# Substitutions in a minibinder against ketohydroxyglutarate aldolase

The target is ketohydroxyglutarate aldolase from Streptomycetaceae.

Target sequence: MTEVPRVDVVLSVDPGRFAETIRAAQAAGLTVTSEQPLIGTAAGTIAEDRIPLLRAVDGVEAVERDRTIRLPPPESPVQ

Starting minibinder, 72 residues: SRVREVVREIIEYAEEFRRMPLTSAYKVHLYEMERTLEEYEEGGISSEEAYRKLLRTAERARRILERARAAQ

Folding the sequences together gives this model.
Amino acid sequence: MTEVPRVDVVLSVDPGRFAETIRAAQAAGLTVTSEQPLIGTAAGTIAEDRIPLLRAVDGVEAVERDRTIRLPPPESPVQ
Amino acid sequence: SRVREVVREIIEYAEEFRRMPLTSAYKVHLYEMERTLEEYEEGGISSEEAYRKLLRTAERARRILERARAAQ
């Protein structure tokens, strides 16, 4: 049947609480594929509709879909 | 403008970060910046709010860069 697609994400987390924060993120549905505990970042996959739950985890500073970076061109910044 | 200046700062941090042995994960703050700029462009937040959000993004990116330097 239809399941919510899993997407690749990258996270910024508080490195002072890295392990604790990652465990909470996993409980929210994150499957971790890589970690950089000293820097405070991680990557993984999650069901797309769980991204708001992941952003709400205490210690998670940012969660973004991992994709090609698209920066605004200089002649068309914020409009 | 203040928004453009902070955007440049975040991009400069990302370029410096890429010269280090890890991590595609530095991209998180570039993506965060992109979302803030989209909200601003769509009229969902003011230029002042966009600036303040971007300052927080820049601060987090700088702190990650400093940690990455210390790990070298």

All structures here are modeled, and every verdict on binding is a prediction drawn from them, not a measurement.

## Mutant 1: L22W

Against the starting design, L22W likely ties on predicted binding. Binder Leu22, in a loop, only grazes target Gln36. Tryptophan rests against target Ile39, while binder Thr23 loses its contact with Gln36, so the gain and loss may cancel. The starting design remains the incumbent.

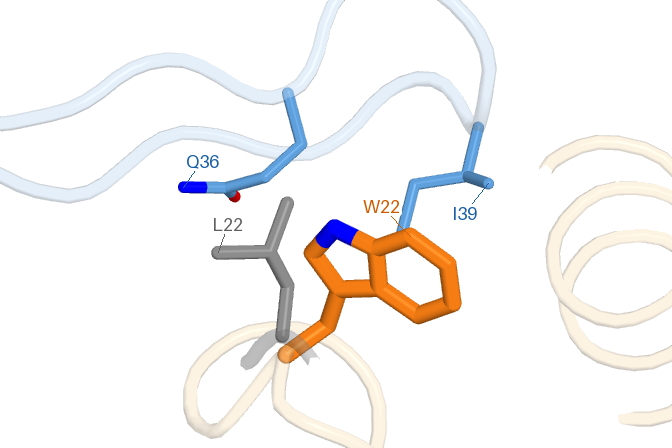
L22W beside target Gln36 and Ile39, with the old side chain gray, the new one orange and target residues blue. Here and below, any dashes link polar atoms that lie close in one sampled model; the text follows the consensus of the predictions, so the two can differ.

## Mutant 2: Y31E/R67Y

Y31E/R67Y seems to hurt predicted binding badly. Binder Tyr31, on helix 2, lies against target Val10, Ile69 and the stretch from Glu64 to Arg67, hydrogen bonding to Asp66 and the Arg67 backbone. The binder's own Arg67, on helix 3, contacts target Pro15 and Ile39 and bonds to the Ile39 backbone. The mutant cannot be placed reliably on the target. Repulsion of Glu31 by target Glu64 and Asp66 is plausible, but either substitution could be responsible. Neither is kept.

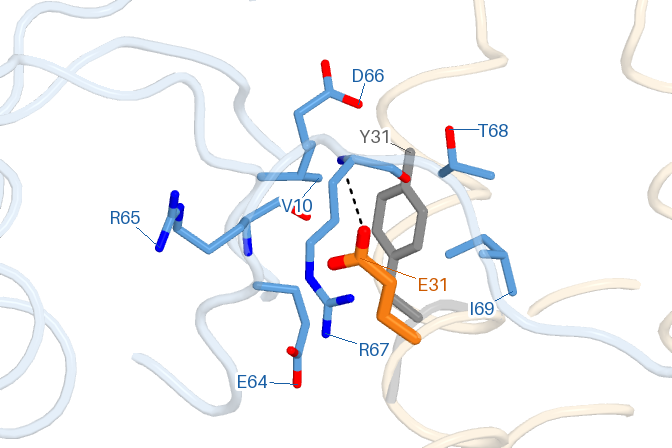
Y31E with target Val10 and Glu64 through Ile69.

## Mutant 3: Y31N/R67H

Our model estimates that Y31N/R67H boosts binding. Binder Asn31 covers less surface than tyrosine, touching target Glu64 and hydrogen bonding to the backbone of target Arg65. Binder His67 only brushes target Ile39. Elsewhere, binder Tyr26 gains packing with target Ile69, and binder Lys27 with target Val10 and Asp66, while binder Thr23, Ala25 and Arg35 lose packing. Helix 2 may be settling differently, though this comparison cannot separate the substitutions. The double mutant becomes the incumbent.

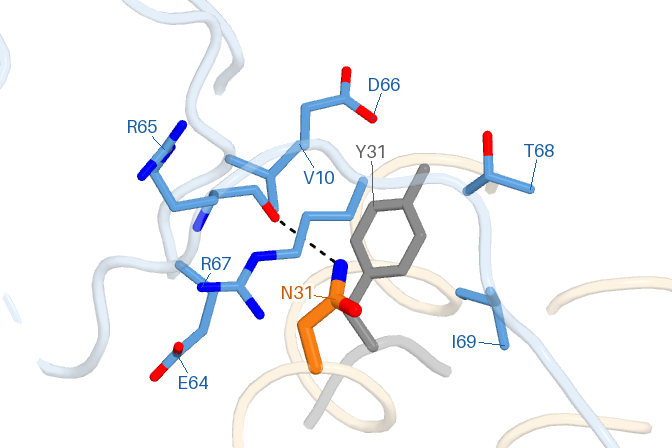
Y31N with target Val10 and Glu64 through Ile69.

## Mutant 4: S24T

For S24T, predicted binding to the target is much higher. Binder Ser24, on helix 2, only skims target Val10, Thr41, Ala42 and Ala43, whereas threonine sits firmly against Val10, Thr41 and Ala42. Threonine keeps the hydroxyl and adds a methyl group, which probably fills a small gap on this largely nonpolar strand surface. The gain comes even though binder Val28 loses contact with target Ala62 and Glu64. S24T is carried forward.

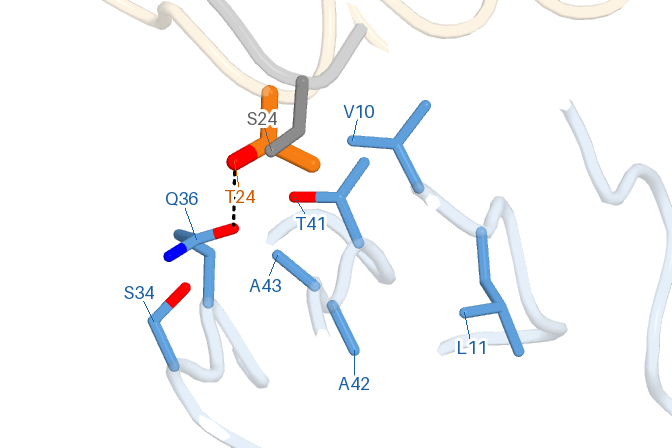
S24T among target residues including Val10, Gln36, Thr41, Ala42 and Ala43.

## Mutant 5: M33W

Against the incumbent, M33W likely loses heavily on predicted binding. Binder Met33, on helix 2, leans on target Leu71, and with tryptophan there the model finds no dependable bound arrangement. A rigid indole may not fit where flexible methionine does, but there are no new contacts to confirm this. Met33 stays.

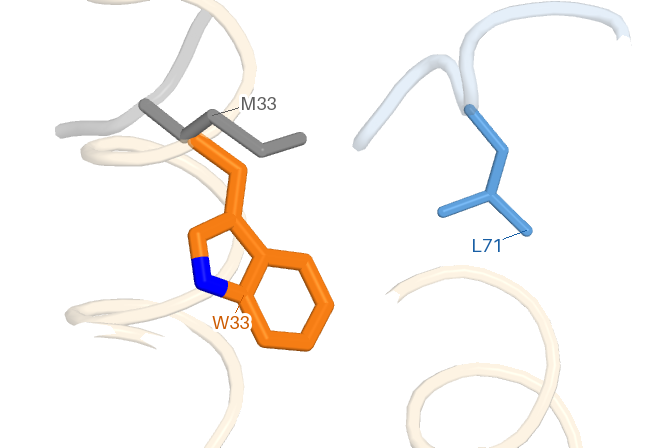
M33W next to target Leu71.

## Mutant 6: H67R

H67R seems to help predicted binding. Binder His67 makes only glancing contact with target Pro15, Leu38 and Ile39. The restored arginine packs against Pro15 and hydrogen bonds to the Ile39 backbone, so it probably reaches this loop better. This hints that the earlier Y31N/R67H gain came despite the histidine. Arg67 joins Thr24 and Asn31 in the incumbent.

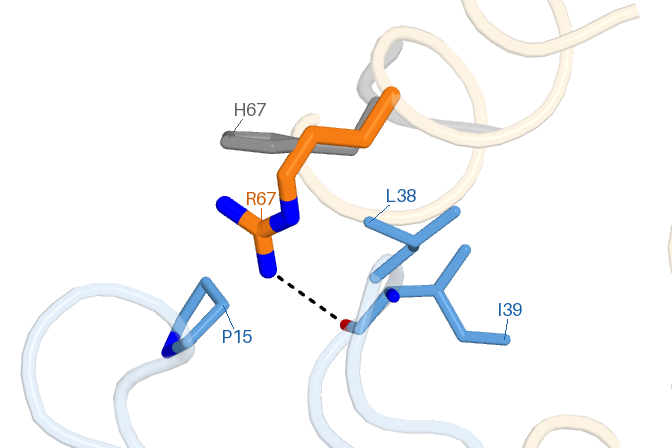
H67R with target Pro15, Leu38 and Ile39.

## Mutant 7: R60G/R67L

Our model estimates that R60G/R67L leaves binding about unchanged. Binder Arg60, on helix 3, engages target Glu61 through packing, a salt bridge and a backbone hydrogen bond, all lost with glycine. Binder Leu67 trades arginine's contacts for packing against target Ile39, and binder Val28 regains target Ala62. The new nonpolar contacts may offset the polar losses. The incumbent stands.

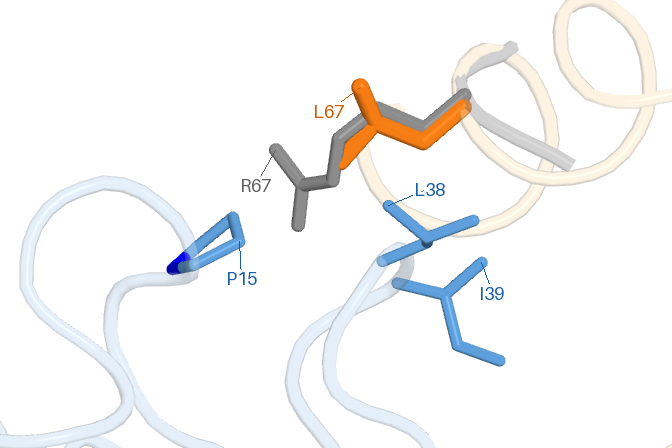
R67L with target Pro15, Leu38 and Ile39.

## Mutant 8: R4S/R60N

For R4S/R60N, predicted binding is roughly steady. On helix 1, binder Ser4 gives up arginine's contact with target Pro74. Binder Asn60 still touches target Glu61 but forms neither the salt bridge nor the hydrogen bond. Binder Val28 picks up target Ala62, and binder Arg67 loses its bond to target Ile39. With the previous tie, this suggests that the bridge to Glu61 is dispensable. The pair is not adopted.

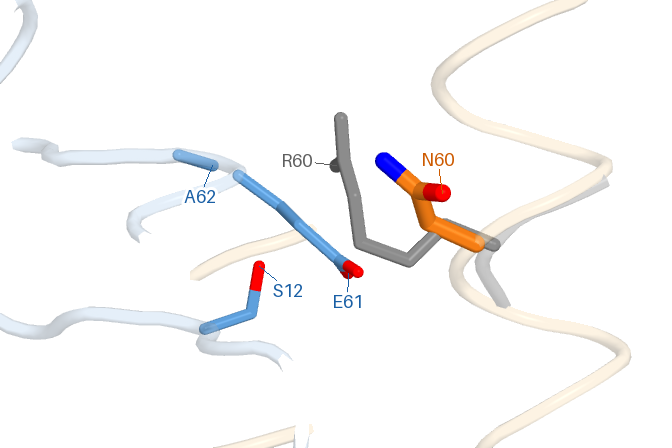
R60N with target Ser12, Glu61 and Ala62.

## Mutant 9: R35D

Against the incumbent, R35D likely loses on predicted binding. Binder Arg35, on helix 2, forms a salt bridge with target Glu64, though it lies near target Arg55. Aspartate puts a negative charge beside Glu64 and pairs with target Arg67, which loses its bridge to binder Glu38. Repulsion and that lost bridge probably outweigh the new contacts between binder Asn31 and target Arg67. Arg35 stays.

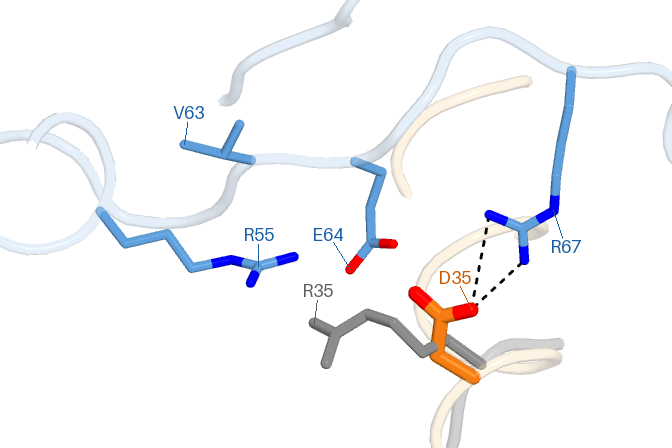
R35D with target Arg55, Val63, Glu64 and Arg67.

## Mutant 10: V28L

V28L appears to help binding in the model. Binder Val28, on helix 2, contacts target Val10 and Leu11. Leucine keeps both and extends to target Ser12, Ala62 and Glu64. The longer hydrophobic side chain probably covers the strands more fully, making up for the contact lost between binder Tyr26 and target Ile69. This mutant becomes the incumbent.

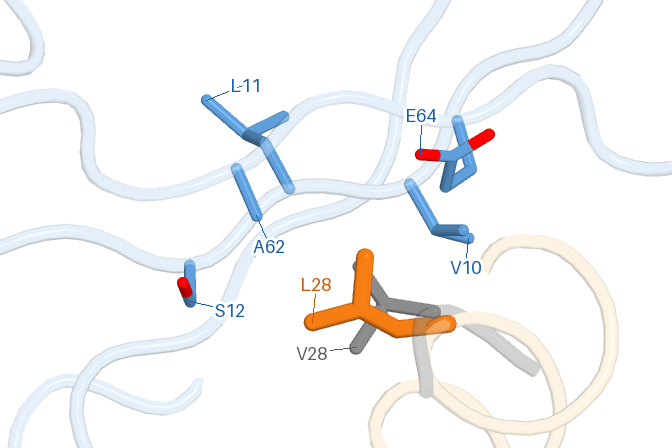
V28L with target Val10, Leu11, Ser12, Ala62 and Glu64.

## Mutant 11: I11E

Our model estimates that I11E makes little difference to binding. Binder Ile11, on helix 1, only grazes target Pro72, and glutamate makes no lasting contact with the target. The position seems too peripheral for the added charge to matter. Ile11 is retained.

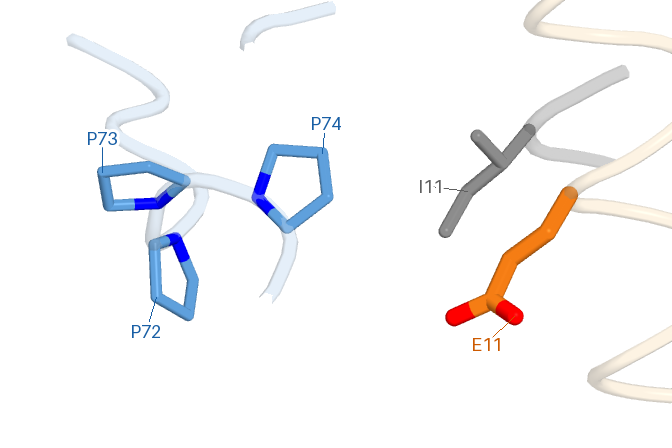
I11E near target Pro72, Pro73 and Pro74.

## Mutant 12: I11E/N31P

For I11E/N31P, predicted binding is much lower. Binder Glu11 just brushes target Leu71. Binder Pro31 touches target Glu64 and Ile69 but lacks asparagine's bond to the target Arg65 backbone. Among other shifts, binder Thr24 loses target Gln36 and Ala42, and binder Leu22 leaves target Ile39. Since I11E alone is neutral, proline is the likely cause, perhaps by also distorting helix 2. The incumbent stands.

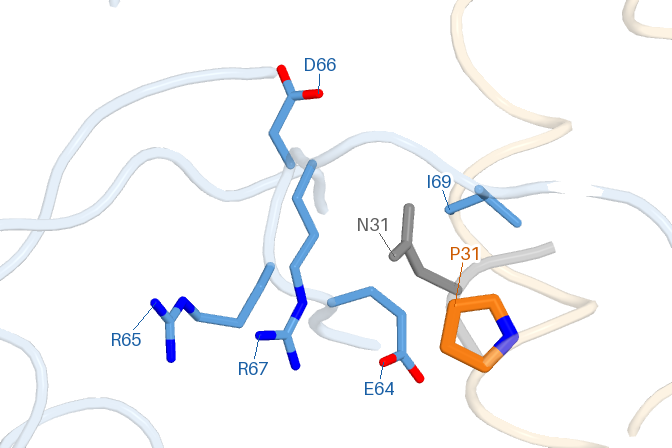
N31P with target Glu64, Arg65, Asp66, Arg67 and Ile69.

## Mutant 13: E32S

Against the incumbent, E32S is predicted to tie on binding. Binder Glu32, on helix 2, lies against target Glu64 despite their shared charge. Serine keeps the contact and replaces the repulsion with a hydrogen bond. That looks favorable, so the contacts do not explain the tie. Glu32 stays.

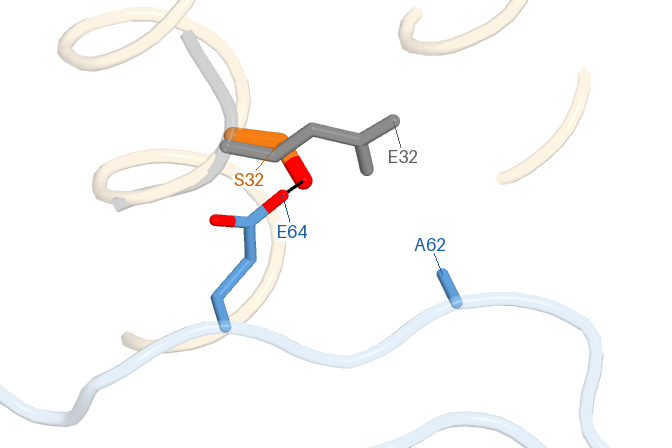
E32S beside target Ala62 and Glu64.

## Mutant 14: I11P/N31R

I11P/N31R seems to hurt predicted binding severely. Binder Pro11 meets target Pro74. Binder Arg31 lies along target Glu64, Arg67 and Ile69 and bonds to the backbones of Arg65 and Arg67, but brings its positive charge close to that of Arg67. Binder Leu22 also loses target Ile39. Repulsion, a proline in helix 1, or both could outweigh the added contacts. Neither substitution is kept.

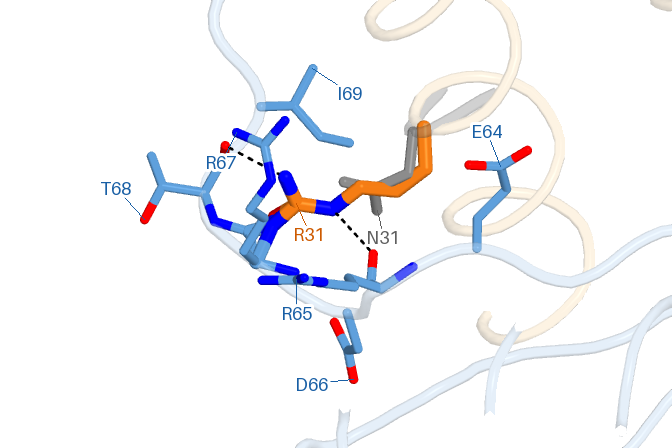
N31R with target Glu64 through Ile69.

## Mutant 15: A68D

Our model estimates that A68D greatly diminishes binding. At binder position 68, on helix 3, alanine and aspartate both only skim target Ile39. Binder Tyr26 gains target Leu71, while binder Leu30 loses target Ile69. These small shifts hardly explain so large a drop, though a carboxylate may be costly to shield from water beside hydrophobic Ile39. Ala68 stays.

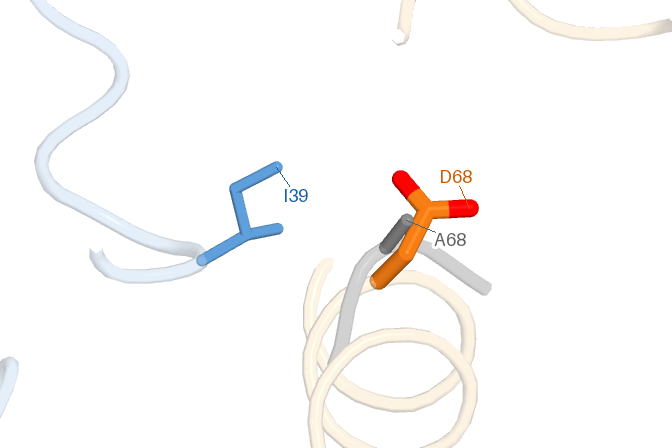
A68D next to target Ile39.

## Mutant 16: N31D/R35L

For N31D/R35L, computed binding is far lower. Binder Asp31 touches target Glu64 and Arg67, but loses the bond to the target Arg65 backbone and sits near negatively charged target Asp66. Binder Leu35 rests on target Arg67 and cannot form the salt bridge with Glu64. Binder Thr24 also loses its bond to target Gln36. Both substitutions make the binder more negative opposite an acidic patch, so both may contribute. The pair is dropped.

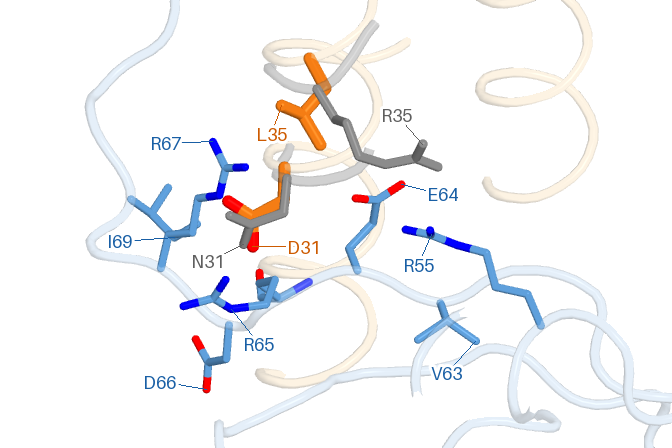
N31D/R35L with target Arg55, Val63 through Arg67, and Ile69.

## Mutant 17: I11L

Against the incumbent, I11L likely ties on modeled binding. Binder Ile11 has only a faint contact with target Pro72, and leucine holds no stable contact at all. As with glutamate, this side chain appears to contribute little to the interface. Ile11 stays.

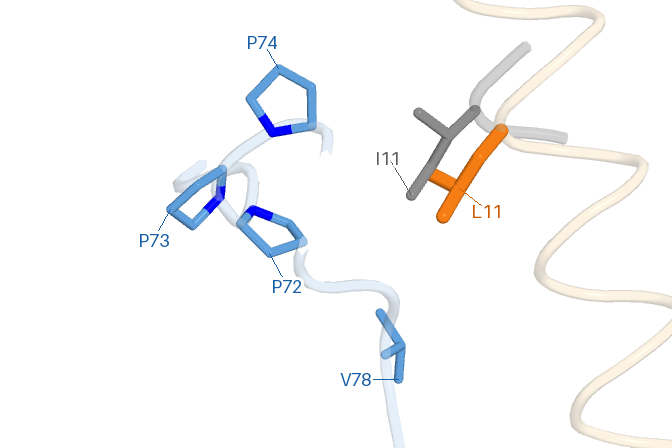
I11L near target Pro72, Pro73, Pro74 and Val78.

## Mutant 18: E34Q

E34Q seems not to matter for predicted binding. Binder Glu34, on helix 2, forms a salt bridge with target Arg70. Glutamine instead hydrogen bonds to the backbones of target Thr68 and Arg70 and lies against target Ile69 and Arg70. Meanwhile, binder Asn31 loses its bond to target Arg65. The exchange is apparently even, and the incumbent stands.

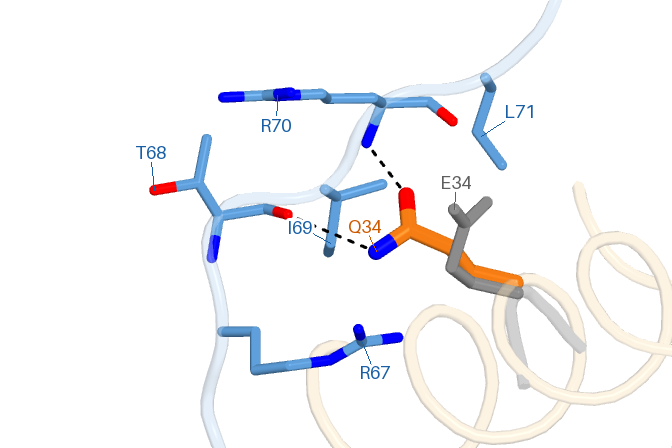
E34Q with target Arg67 through Leu71.

## Mutant 19: L22E

Our model estimates that L22E sharply diminishes binding. In the incumbent, binder Leu22 rests against target Ile39. Glutamate contacts target Gln36 instead, and a new contact between binder Ile64 and target Thr41 does not compensate. Losing nonpolar cover over Ile39 is a plausible cause, consistent with the earlier tie for tryptophan, which reaches that residue. Leu22 stays.

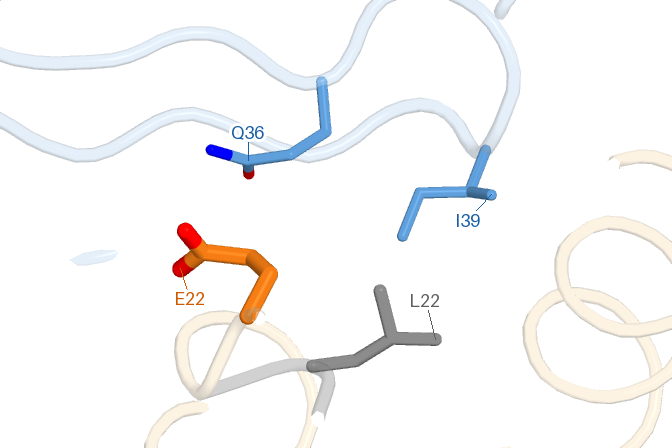
L22E beside target Gln36 and Ile39.

## The best design and what the target wants

The best design overall is mutant 10, which differs from the start by S24T/V28L/Y31N. It is predicted to bind far better than the start, and its interface is modeled with confidence.

Final sequence: SRVREVVREIIEYAEEFRRMPLTTAYKLHLNEMERTLEEYEEGGISSEEAYRKLLRTAERARRILERARAAQ

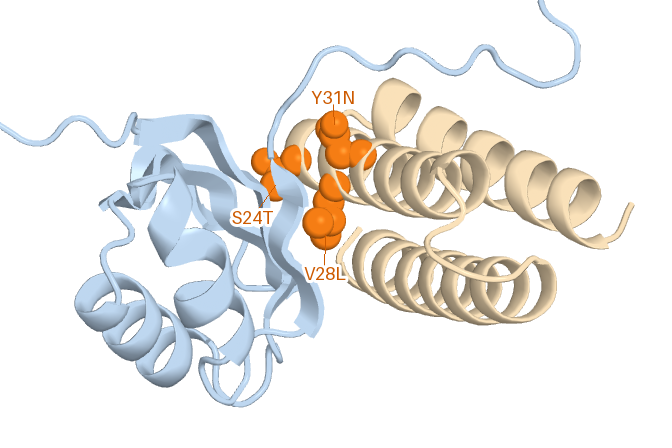
The whole final complex, with the target pale blue, the binder pale orange and side chains that differ from the start as orange spheres.

The predictions favor an interface carried by binder helix 2, fitted closely to the target's strands. At position 24, threonine does much better than serine, packing against target Val10, Thr41 and Ala42 and hydrogen bonding to Gln36. At position 28, leucine beats valine, spanning target Val10 through Ser12 as well as Ala62 and Glu64.

Around target Glu64 and Asp66, the favored design has a compact, neutral hydrogen bond donor, binder Asn31, flanked by salt bridges from binder Lys27 and Arg35. Binder Leu30 covers target Ile69, and binder Glu34 and Glu38 pair with the target's loop arginines, although glutamine serves about equally at 34.

Target Ile39 appears to prefer nonpolar neighbors, supplied by binder Leu22, Ile64 and, more distantly, Ala68. At binder position 67, arginine reaches this loop better than histidine, and leucine is tolerated alongside R60G. Binder positions 4, 32 and 60 accept the substitutions tried, and position 11 accepts glutamate or leucine.

The predictions argue against acidic residues at binder positions 22, 35 and 68, and against tryptophan at 33. On the less direct evidence of double mutants, they also disfavor either charge at position 31 and proline within the helices.